The target is the 2Fe-2S ferredoxin of Sandaracinus amylolyticus.

Target sequence: MDGPLFFPTRAHLLLCTGPRCSRRGSTRVFEEAWRTLEARGIAYYKRGGGVRLTESGCLGCCSYGPTLAAYYGDETGALTQAWYVGVDAPSLVRIAEALNEGRTPPDDKRFGPR

Starting minibinder sequence: DRERDEIYRRARRIADNSDPAEGQHAFTSENYQVEVIFIGPDRVVLILLQKNTGELLTMMFRRKQ

The predicted pose of the binder on its target:
Amino acid sequence: MDGPLFFPTRAHLLLCTGPRCSRRGSTRVFEEAWRTLEARGIAYYKRGGGVRLTESGCLGCCSYGPTLAAYYGDETGALTQAWYVGVDAPSLVRIAEALNEGRTPPDDKRFGPR
Amino acid sequence: DRERDEIYRRARRIADNSDPAEGQHAFTSENYQVEVIFIGPDRVVLILLQKNTGELLTMMFRRKQ
Repeated sequence: MDGPLFFPTRAHLLLCTGPRCSRRGSTRVFEEAWRTLEARGIAYYKRGGGVRLTESGCLGCCSYGPTLAAYYGDETGALTQAWYVGVDAPSLVRIAEALNEGRTPPDDKRFGPR
Repeated sequence: DRERDEIYRRARRIADNSDPAEGQHAFTSENYQVEVIFIGPDRVVLILLQKNTGELLTMMFRRKQ
């Protein structure tokens, strides 16, 4: 065993479940989205989908929560860090589905610099 | 891969010597763009994008506390 294991994926998504985002329902959003992503084979863990979804503490935008940060390689080959606010389970699933397929995710909830 | 091992060791040094409230750190290596992201006081996500292939690699680790 020669070193740490890196897992190839298409995207890694972080959903804030810290105190402010939890008061805005992010724990329920996580549970609903997780169930759907696993059922559709989008989530990495059980069915080897291309998207890892992880709960996170505060990501710095919790006043606009629920907050999602997505990390993926864009079509130009750049590592993209995209923030989304006011996220619900359907919108999280649409973002994850697009990234799993190598498509640009919907931008209607996107927040911050582009 | 020797470069990925070196990235991991650098990421651990950053994590061990940084305030988690700073959120995240970025650096580059010869073949990778790298993000080191705190998702809790001792939980870290490490993301690599390989420059010439666009392959995304992730892992998670806990820093020393």

All the structures and binding outcomes that follow are computed predictions, and none has been measured.

The first variant carries D5H, L56M and M60Q. The binder's Asp5, on its helix, grazes the target's Gly3 and Pro4. On the binder's fourth strand, Leu56 pairs backbones with the target's Thr9 and rests against Ala11 and Tyr72, while Met60 lies against His12. Hypothetically, would these replacements make binding worse or better? Better, the prediction says, and this variant becomes the incumbent. His5 settles against the target's Gly3 and Pro4, and Met56 adds packing with Thr9 and Tyr71. Gln60 only brushes the target's Thr54, and the binder's Thr58 loses a hydrogen bond to Arg52. The fuller packing at 5 and 56 may outweigh those losses.

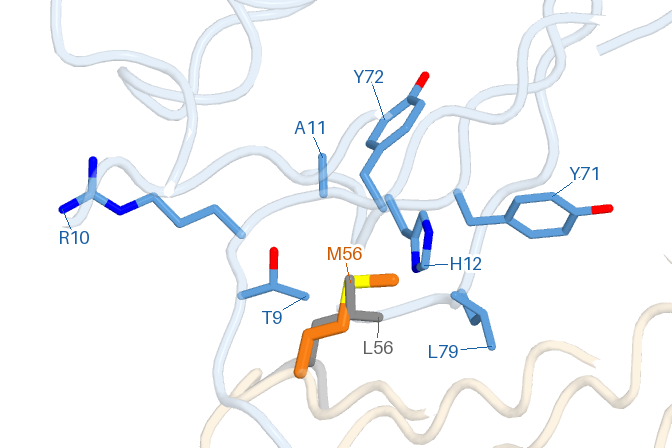
L56M near the target's Thr9, Ala11, Tyr71 and Tyr72, with the old side chain gray, the new one orange and target residues blue. Throughout, dashed lines are the polar contacts of just the one model drawn; the description keeps to bonds found in a majority of the models.

Next come V45L and I47A, on the binder's third strand. Val45 touches the target's His12, and Ile47 sits among His12, Tyr71 and Leu79. In what direction, if any, would they move predicted binding? Steeply downward. Leu45 gains the target's Leu14, but Ala47 scarcely reaches Leu79. A methyl group probably cannot fill the space that isoleucine occupies.

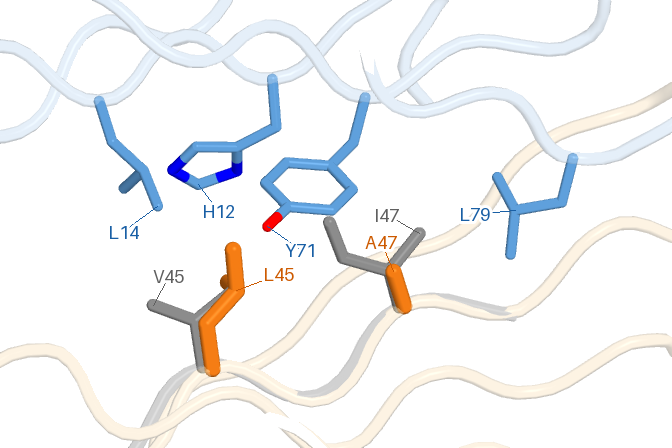
V45L and I47A with the target's His12, Leu14, Tyr71 and Leu79.

Consider Y8V, L48Y and T58Y. The binder's Tyr8 covers the target's Pro4, and Leu48 meets Phe6. Thr58 pairs backbones with the target's Phe7, hydrogen-bonds to His12 and touches Thr9 and Arg52. Would these be worth keeping? No, predicted binding declines sharply. The complex cannot be modelled reliably, so crowding by the new tyrosines is only a guess.

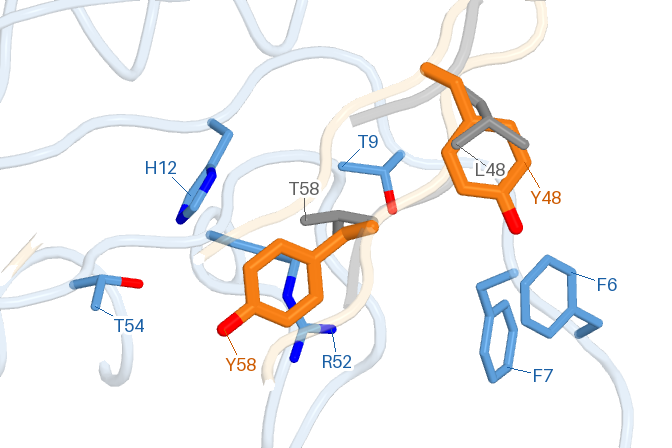
T58Y and L48Y with the target's Phe6, Phe7, His12 and Arg52.

On the binder's second strand, Gln33 hydrogen-bonds to the backbone of the target's Gly77 and Leu79, and Val34 grazes Leu79. Leu48 still meets the target's Phe6. If the binder carried Q33F, V34I and L48I, would binding get stronger? No, it is predicted to weaken. Ile48 keeps its contact, but Ile34 has no lasting one and Phe33 only skims the target's Gly77. A phenyl ring cannot replace an amide's hydrogen bonds, which likely contributes.

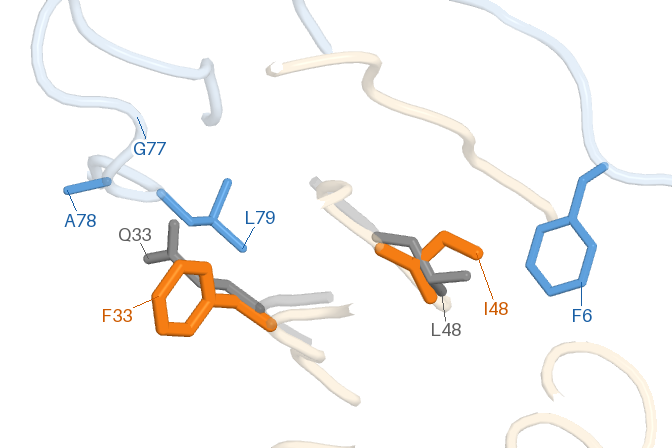
Q33F and L48I with the target's Phe6, Gly77, Ala78 and Leu79.

Take H5I, R43N and L49I. The binder's His5 lies against the target's Gly3 and Pro4. On the third strand, Arg43 hydrogen-bonds to the backbone of the target's Glu55, and Leu49 spans Gly73, Ala78 and Leu79. Would binding be worse or better? Much worse, by prediction. Ile5 hardly meets the target's Pro4, Asn43 loses touch, and Ile49 retains only Leu79. The binder's Gln33 also loses part of its hold. Shorter or differently branched side chains seem to fall short of their partners.

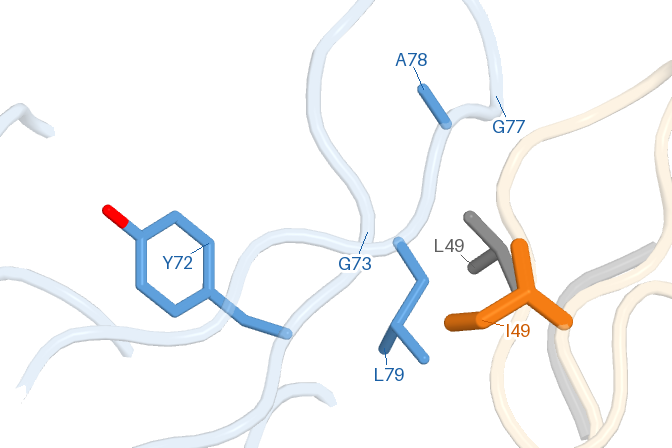
L49I with the target's Gly73, Ala78 and Leu79.

Q33V and I47Y alter the glutamine bonded to the target's Gly77 and Leu79 and the isoleucine among His12, Tyr71 and Leu79. Which way would computed binding move? Far downward. Val33 makes no persistent contact. Tyr47 hydrogen-bonds to the target's His12, but the binder's Thr58 loses its own hold on that histidine. The larger ring may simply displace an existing partner.

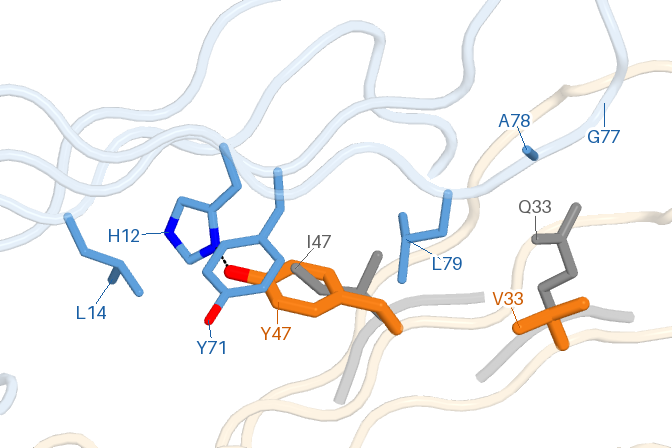
I47Y and Q33V with the target's His12, Tyr71, Gly77 and Leu79.

Now try D1S and E35R. The binder's Asp1, at the chain's tip, has no regular contact, while Glu35, on the second strand, leans on the target's Tyr71 and Leu79. Would this pair be worth adopting? Yes, predicted binding improves, and this becomes the incumbent. Ser1 stays clear of the target, and Arg35 touches only Leu79, so their contacts do not explain the gain. Both replacements remove negative charge, which might matter.

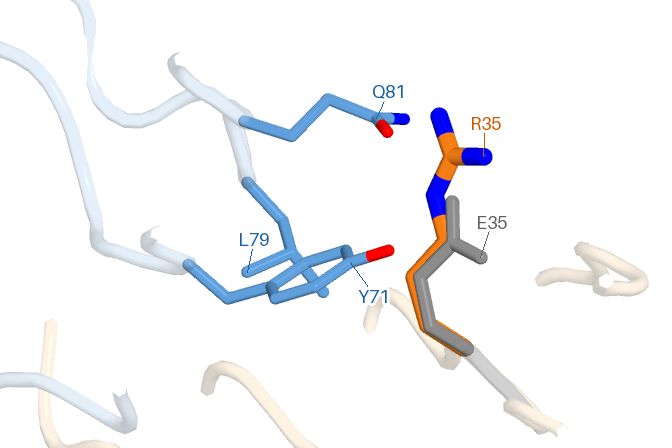
E35R with the target's Tyr71, Leu79 and Gln81.

The following variant combines R35H, I37Q and M56G. The binder's Arg35 touches the target's Leu79, nearby Ile37 contacts Leu14 and Tyr71, and Met56 covers Thr9, Ala11 and Tyr72. Would binding get stronger? No, it is expected to weaken. His35 adds the target's Tyr71, and Gln37 hydrogen-bonds to that tyrosine but loses Leu14. Gly56 keeps only its backbone pairing. The new contacts apparently do not repay the lost hydrophobic packing.

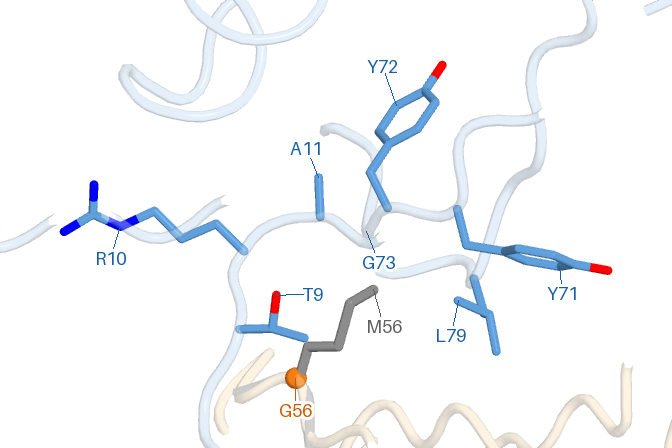
M56G with the target's Thr9, Ala11 and Tyr72.

What about I47K and L57I? The binder's Ile47 nestles among the target's His12, Tyr71 and Leu79, and Leu57, on the fourth strand, meets Phe6 and Pro8. Would binding be worse or better? Far worse, in the prediction. No dependable binding arrangement emerges. Burying lysine's charge among those side chains is a plausible cost, though Ile57 may share the blame.

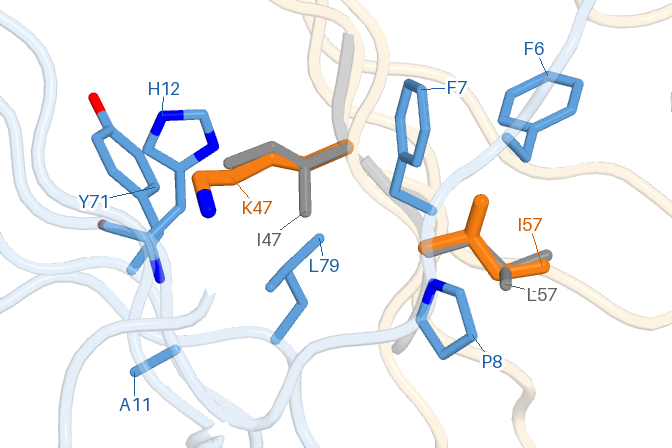
I47K and L57I, overlaid on the incumbent's pose, with the target's Phe6, Pro8, His12 and Tyr71.

Turn to V45H, T58I and M59W. The binder's Val45 and Thr58 both contact the target's His12, the threonine through a hydrogen bond, and Met59 lies over Pro4 and Phe6. Where would predicted binding go? Sharply downward. The binder's placement becomes uncertain. Isoleucine lacks threonine's hydroxyl, and the other replacements add bulk, so either lost bonding or crowding could be responsible.

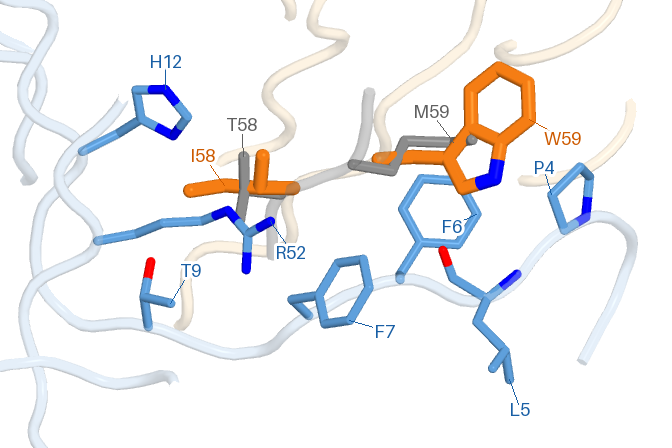
T58I and M59W with the target's Pro4, Phe6, Phe7 and His12.

With Q33K and L57T, the binder changes the amide bonded to the target's Gly77 and Leu79 and the leucine against Phe6 and Pro8. Would they be worth keeping? No, modelled binding falls a long way. Lys33 bonds to the target's Gly77 but lets go of Ala78 and Leu79. Thr57 keeps its neighbors and adds Phe7, while the binder's Ile47 slips off His12. Lysine can only donate hydrogen bonds, whereas glutamine also accepts them, which may suit this exposed backbone.

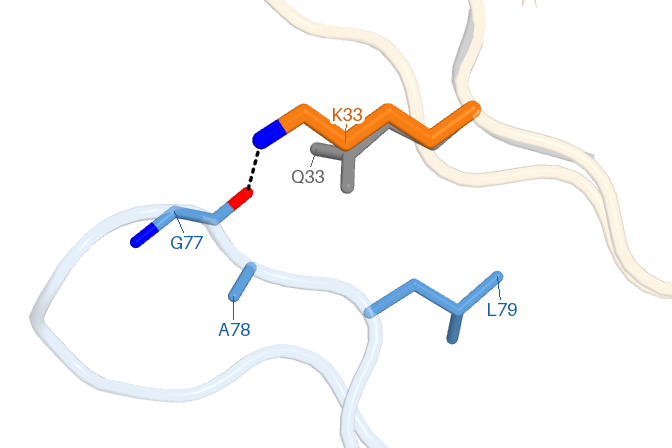
Q33K with the target's Gly77, Ala78 and Leu79.

Suppose the binder carries H5L, M56T and T58E. In the incumbent, His5 hydrogen-bonds to the backbone of the target's Asp2 and Gly3, Met56 covers Thr9, Ala11 and Tyr72, and Thr58 bonds to His12. Would binding get stronger? No, it is predicted to weaken greatly. There is no trustworthy complex to inspect. Leucine cannot make histidine's side-chain hydrogen bonds, and glutamate may be awkward to bury beside the paired strands.

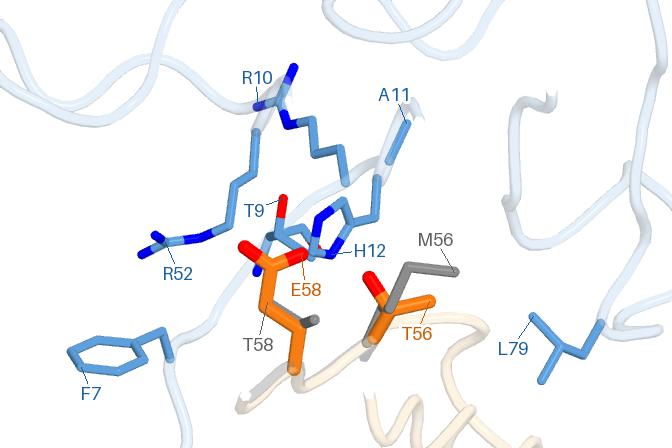
M56T and T58E, overlaid on the incumbent's pose, with the target's Thr9, Ala11, His12 and Arg52.

Another variant brings R43Y, I47H and L57M. The binder's Arg43 bonds to the target's Glu55 backbone, Ile47 contacts His12, Tyr71 and Leu79, and Leu57 meets Phe6 and Pro8. Would binding come out worse or better? Considerably worse, as computed. The binder finds no convincing position, leaving the cause open, although a polar ring may fit poorly in isoleucine's place.

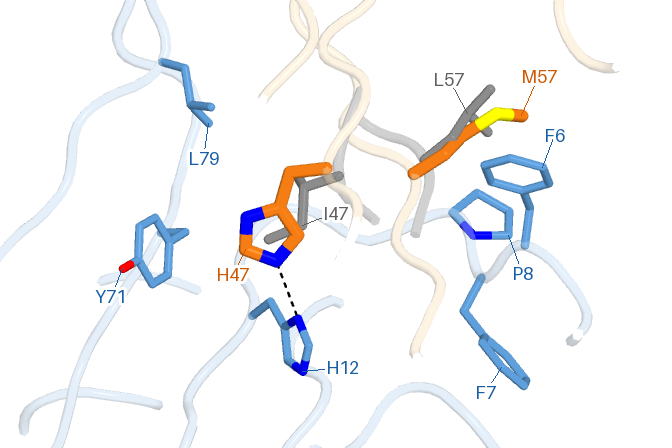
I47H and L57M with the target's Phe6, Pro8, His12 and Tyr71.

R4N and R35D replace the binder's Arg4, on the helix beside the target's Phe6, and Arg35, beside Leu79. In what direction would predicted binding move? A long way down. Both new residues keep those partners, but the binder's Gln33 loses the target's Ala78, and Ile37 loses Leu14. These shifts seem small for such a drop. A more negative binder faring worse would, however, agree with the earlier gain from D1S and E35R.

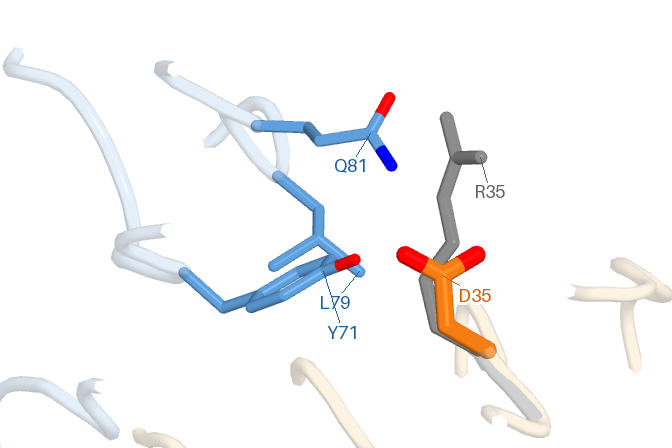
R35D with the target's Tyr71, Leu79 and Gln81.

Now weigh I39E and I47T. The binder's Ile39, in a loop, rests on the target's Leu14 and Ser56 and pairs backbones with Gly57, while Ile47 adjoins His12, Tyr71 and Leu79. Would these be worth adopting? No, expected binding drops steeply. The prediction settles on no reliable complex. Making both hydrophobic contacts polar probably removes much of the incentive to bury this surface.

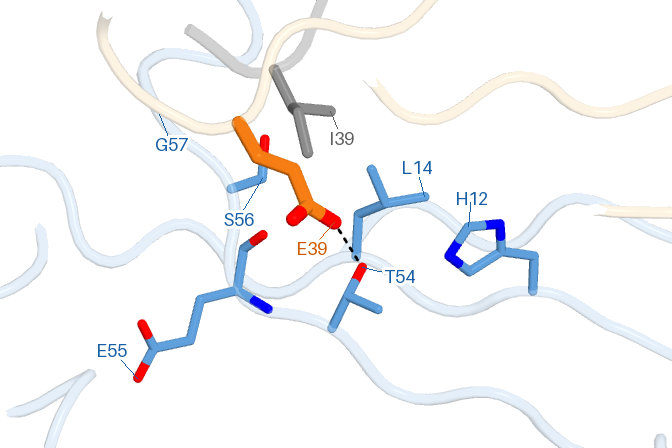
I39E with the target's Leu14, Ser56 and Gly57.

The binder's Leu48 touches the target's Phe6, and Thr58 engages Phe7, Thr9 and His12. With L48G and T58N, would binding get stronger? No, the computed binding weakens. Asn58 hydrogen-bonds to the target's Phe7 backbone, Thr9 and Arg52, though no longer to His12, and Gly48 loses contact. Glycine leaves a gap and tends to destabilize strands, which could outweigh anything asparagine offers.

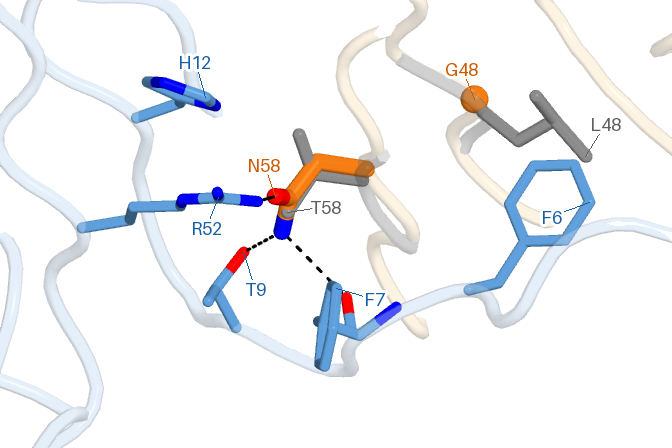
T58N and L48G with the target's Phe6, Phe7, Thr9, His12 and Arg52.

Y8R and I37M replace the binder's tyrosine over the target's Pro4 and its isoleucine against Leu14 and Tyr71. Would binding be worse or better? The forecast is much worse. Arg8 merely brushes the target's Phe6, and Met37 keeps only Tyr71. The binder's His5 also leaves Pro4, and its Gln24 loses a hydrogen bond to Tyr71. Aromatic rings stack well on proline, so uncovering Pro4 is probably costly, despite the added positive charge.

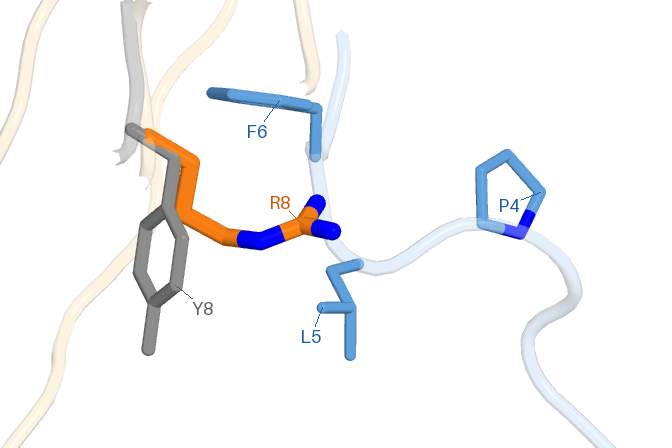
Y8R with the target's Pro4, Leu5 and Phe6.

Consider L49S, M56L and M59L. The binder's Leu49 spans the target's Gly73, Ala78 and Leu79, Met56 covers Thr9, Ala11 and Tyr72, and Met59 meets Pro4 and Phe6. Which way would predicted binding move? Downward. Leu59 keeps its partners, and Leu56 trades packing on the target's Thr9 for Arg10. Ser49 retains only Leu79, and the binder's Gln33 loosens, as it did alongside L49I. Leu49 may therefore help hold that glutamine in place.

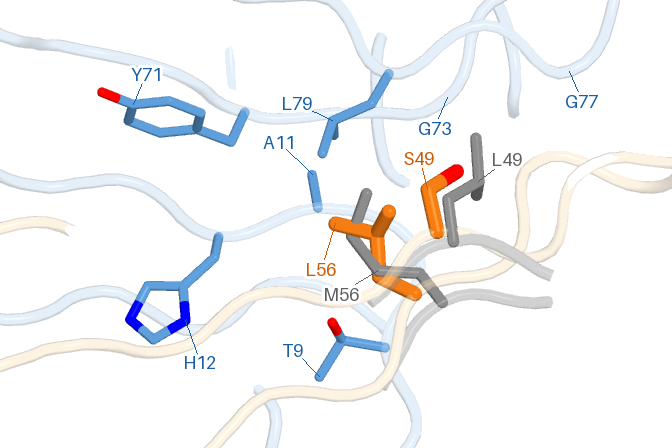
M56L and L49S with the target's Thr9, Ala11, Gly73 and Leu79.

Take Q24E, Q33T and V34T. On the binder's first strand, Gln24 hydrogen-bonds to the target's Tyr71 and Gln81. Gln33 bonds to the target's Gly77 and Leu79, and Val34 grazes Leu79. Would these be worth keeping? No, predicted binding declines heavily. Glu24 preserves the hydrogen bonds but loses packing against the target's Tyr71. Thr33 hardly reaches Leu79, and Thr34 drifts out of contact. Threonine is probably too short to stand in for Gln33, and the added negative charge may also hurt.

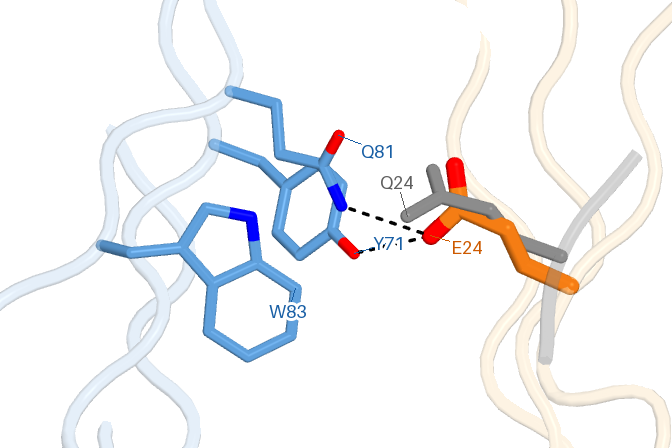
Q24E with the target's Tyr71, Gln81 and Trp83.

The best design carries D1S, D5H, E35R, L56M and M60Q. It is predicted to bind far better than the starting design, with a confidently modelled interface.

Final sequence: SRERHEIYRRARRIADNSDPAEGQHAFTSENYQVRVIFIGPDRVVLILLQKNTGEMLTMQFRRKQ

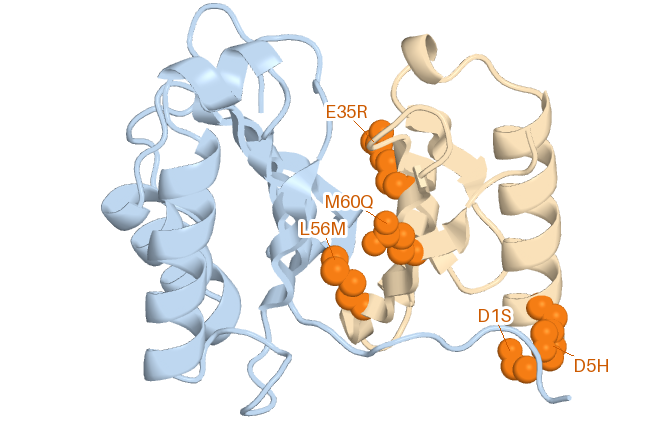
The whole final complex, with the target pale blue, the binder pale orange and side chains that differ from the start as orange spheres.

What does this target want from a binder? Since replacements always came in groups, each preference is an inference. The predictions favor backbone pairing from binder positions 56 and 58 to the target's Thr9 and Phe7, and from 39 to Gly57. They favor aliphatic side chains at binder positions 37, 39, 45, 47 and 49, covering the target's His12, Leu14, Tyr71 and Leu79, with methionine at 56 reaching Ala11 and Tyr72. Around the target's Pro4 and Phe6, they favor the binder's Arg4, His5 and Tyr8, backed by hydrophobic residues at 46, 48, 57 and 59.

The favored polar contacts depend on reach: the binder's Gln33 to the target's Gly77 and Leu79 backbone, Thr58 to His12, Gln24 to Tyr71 and Gln81, and Arg43 to the Glu55 backbone. Every variant that replaces the binder's Gln33, Ile47 or Thr58 is predicted to bind worse. The predictions also argue against shrinking the packing side chains, trading them for polar ones even when a hydrogen bond is gained, and, more tentatively, making the binder more negative.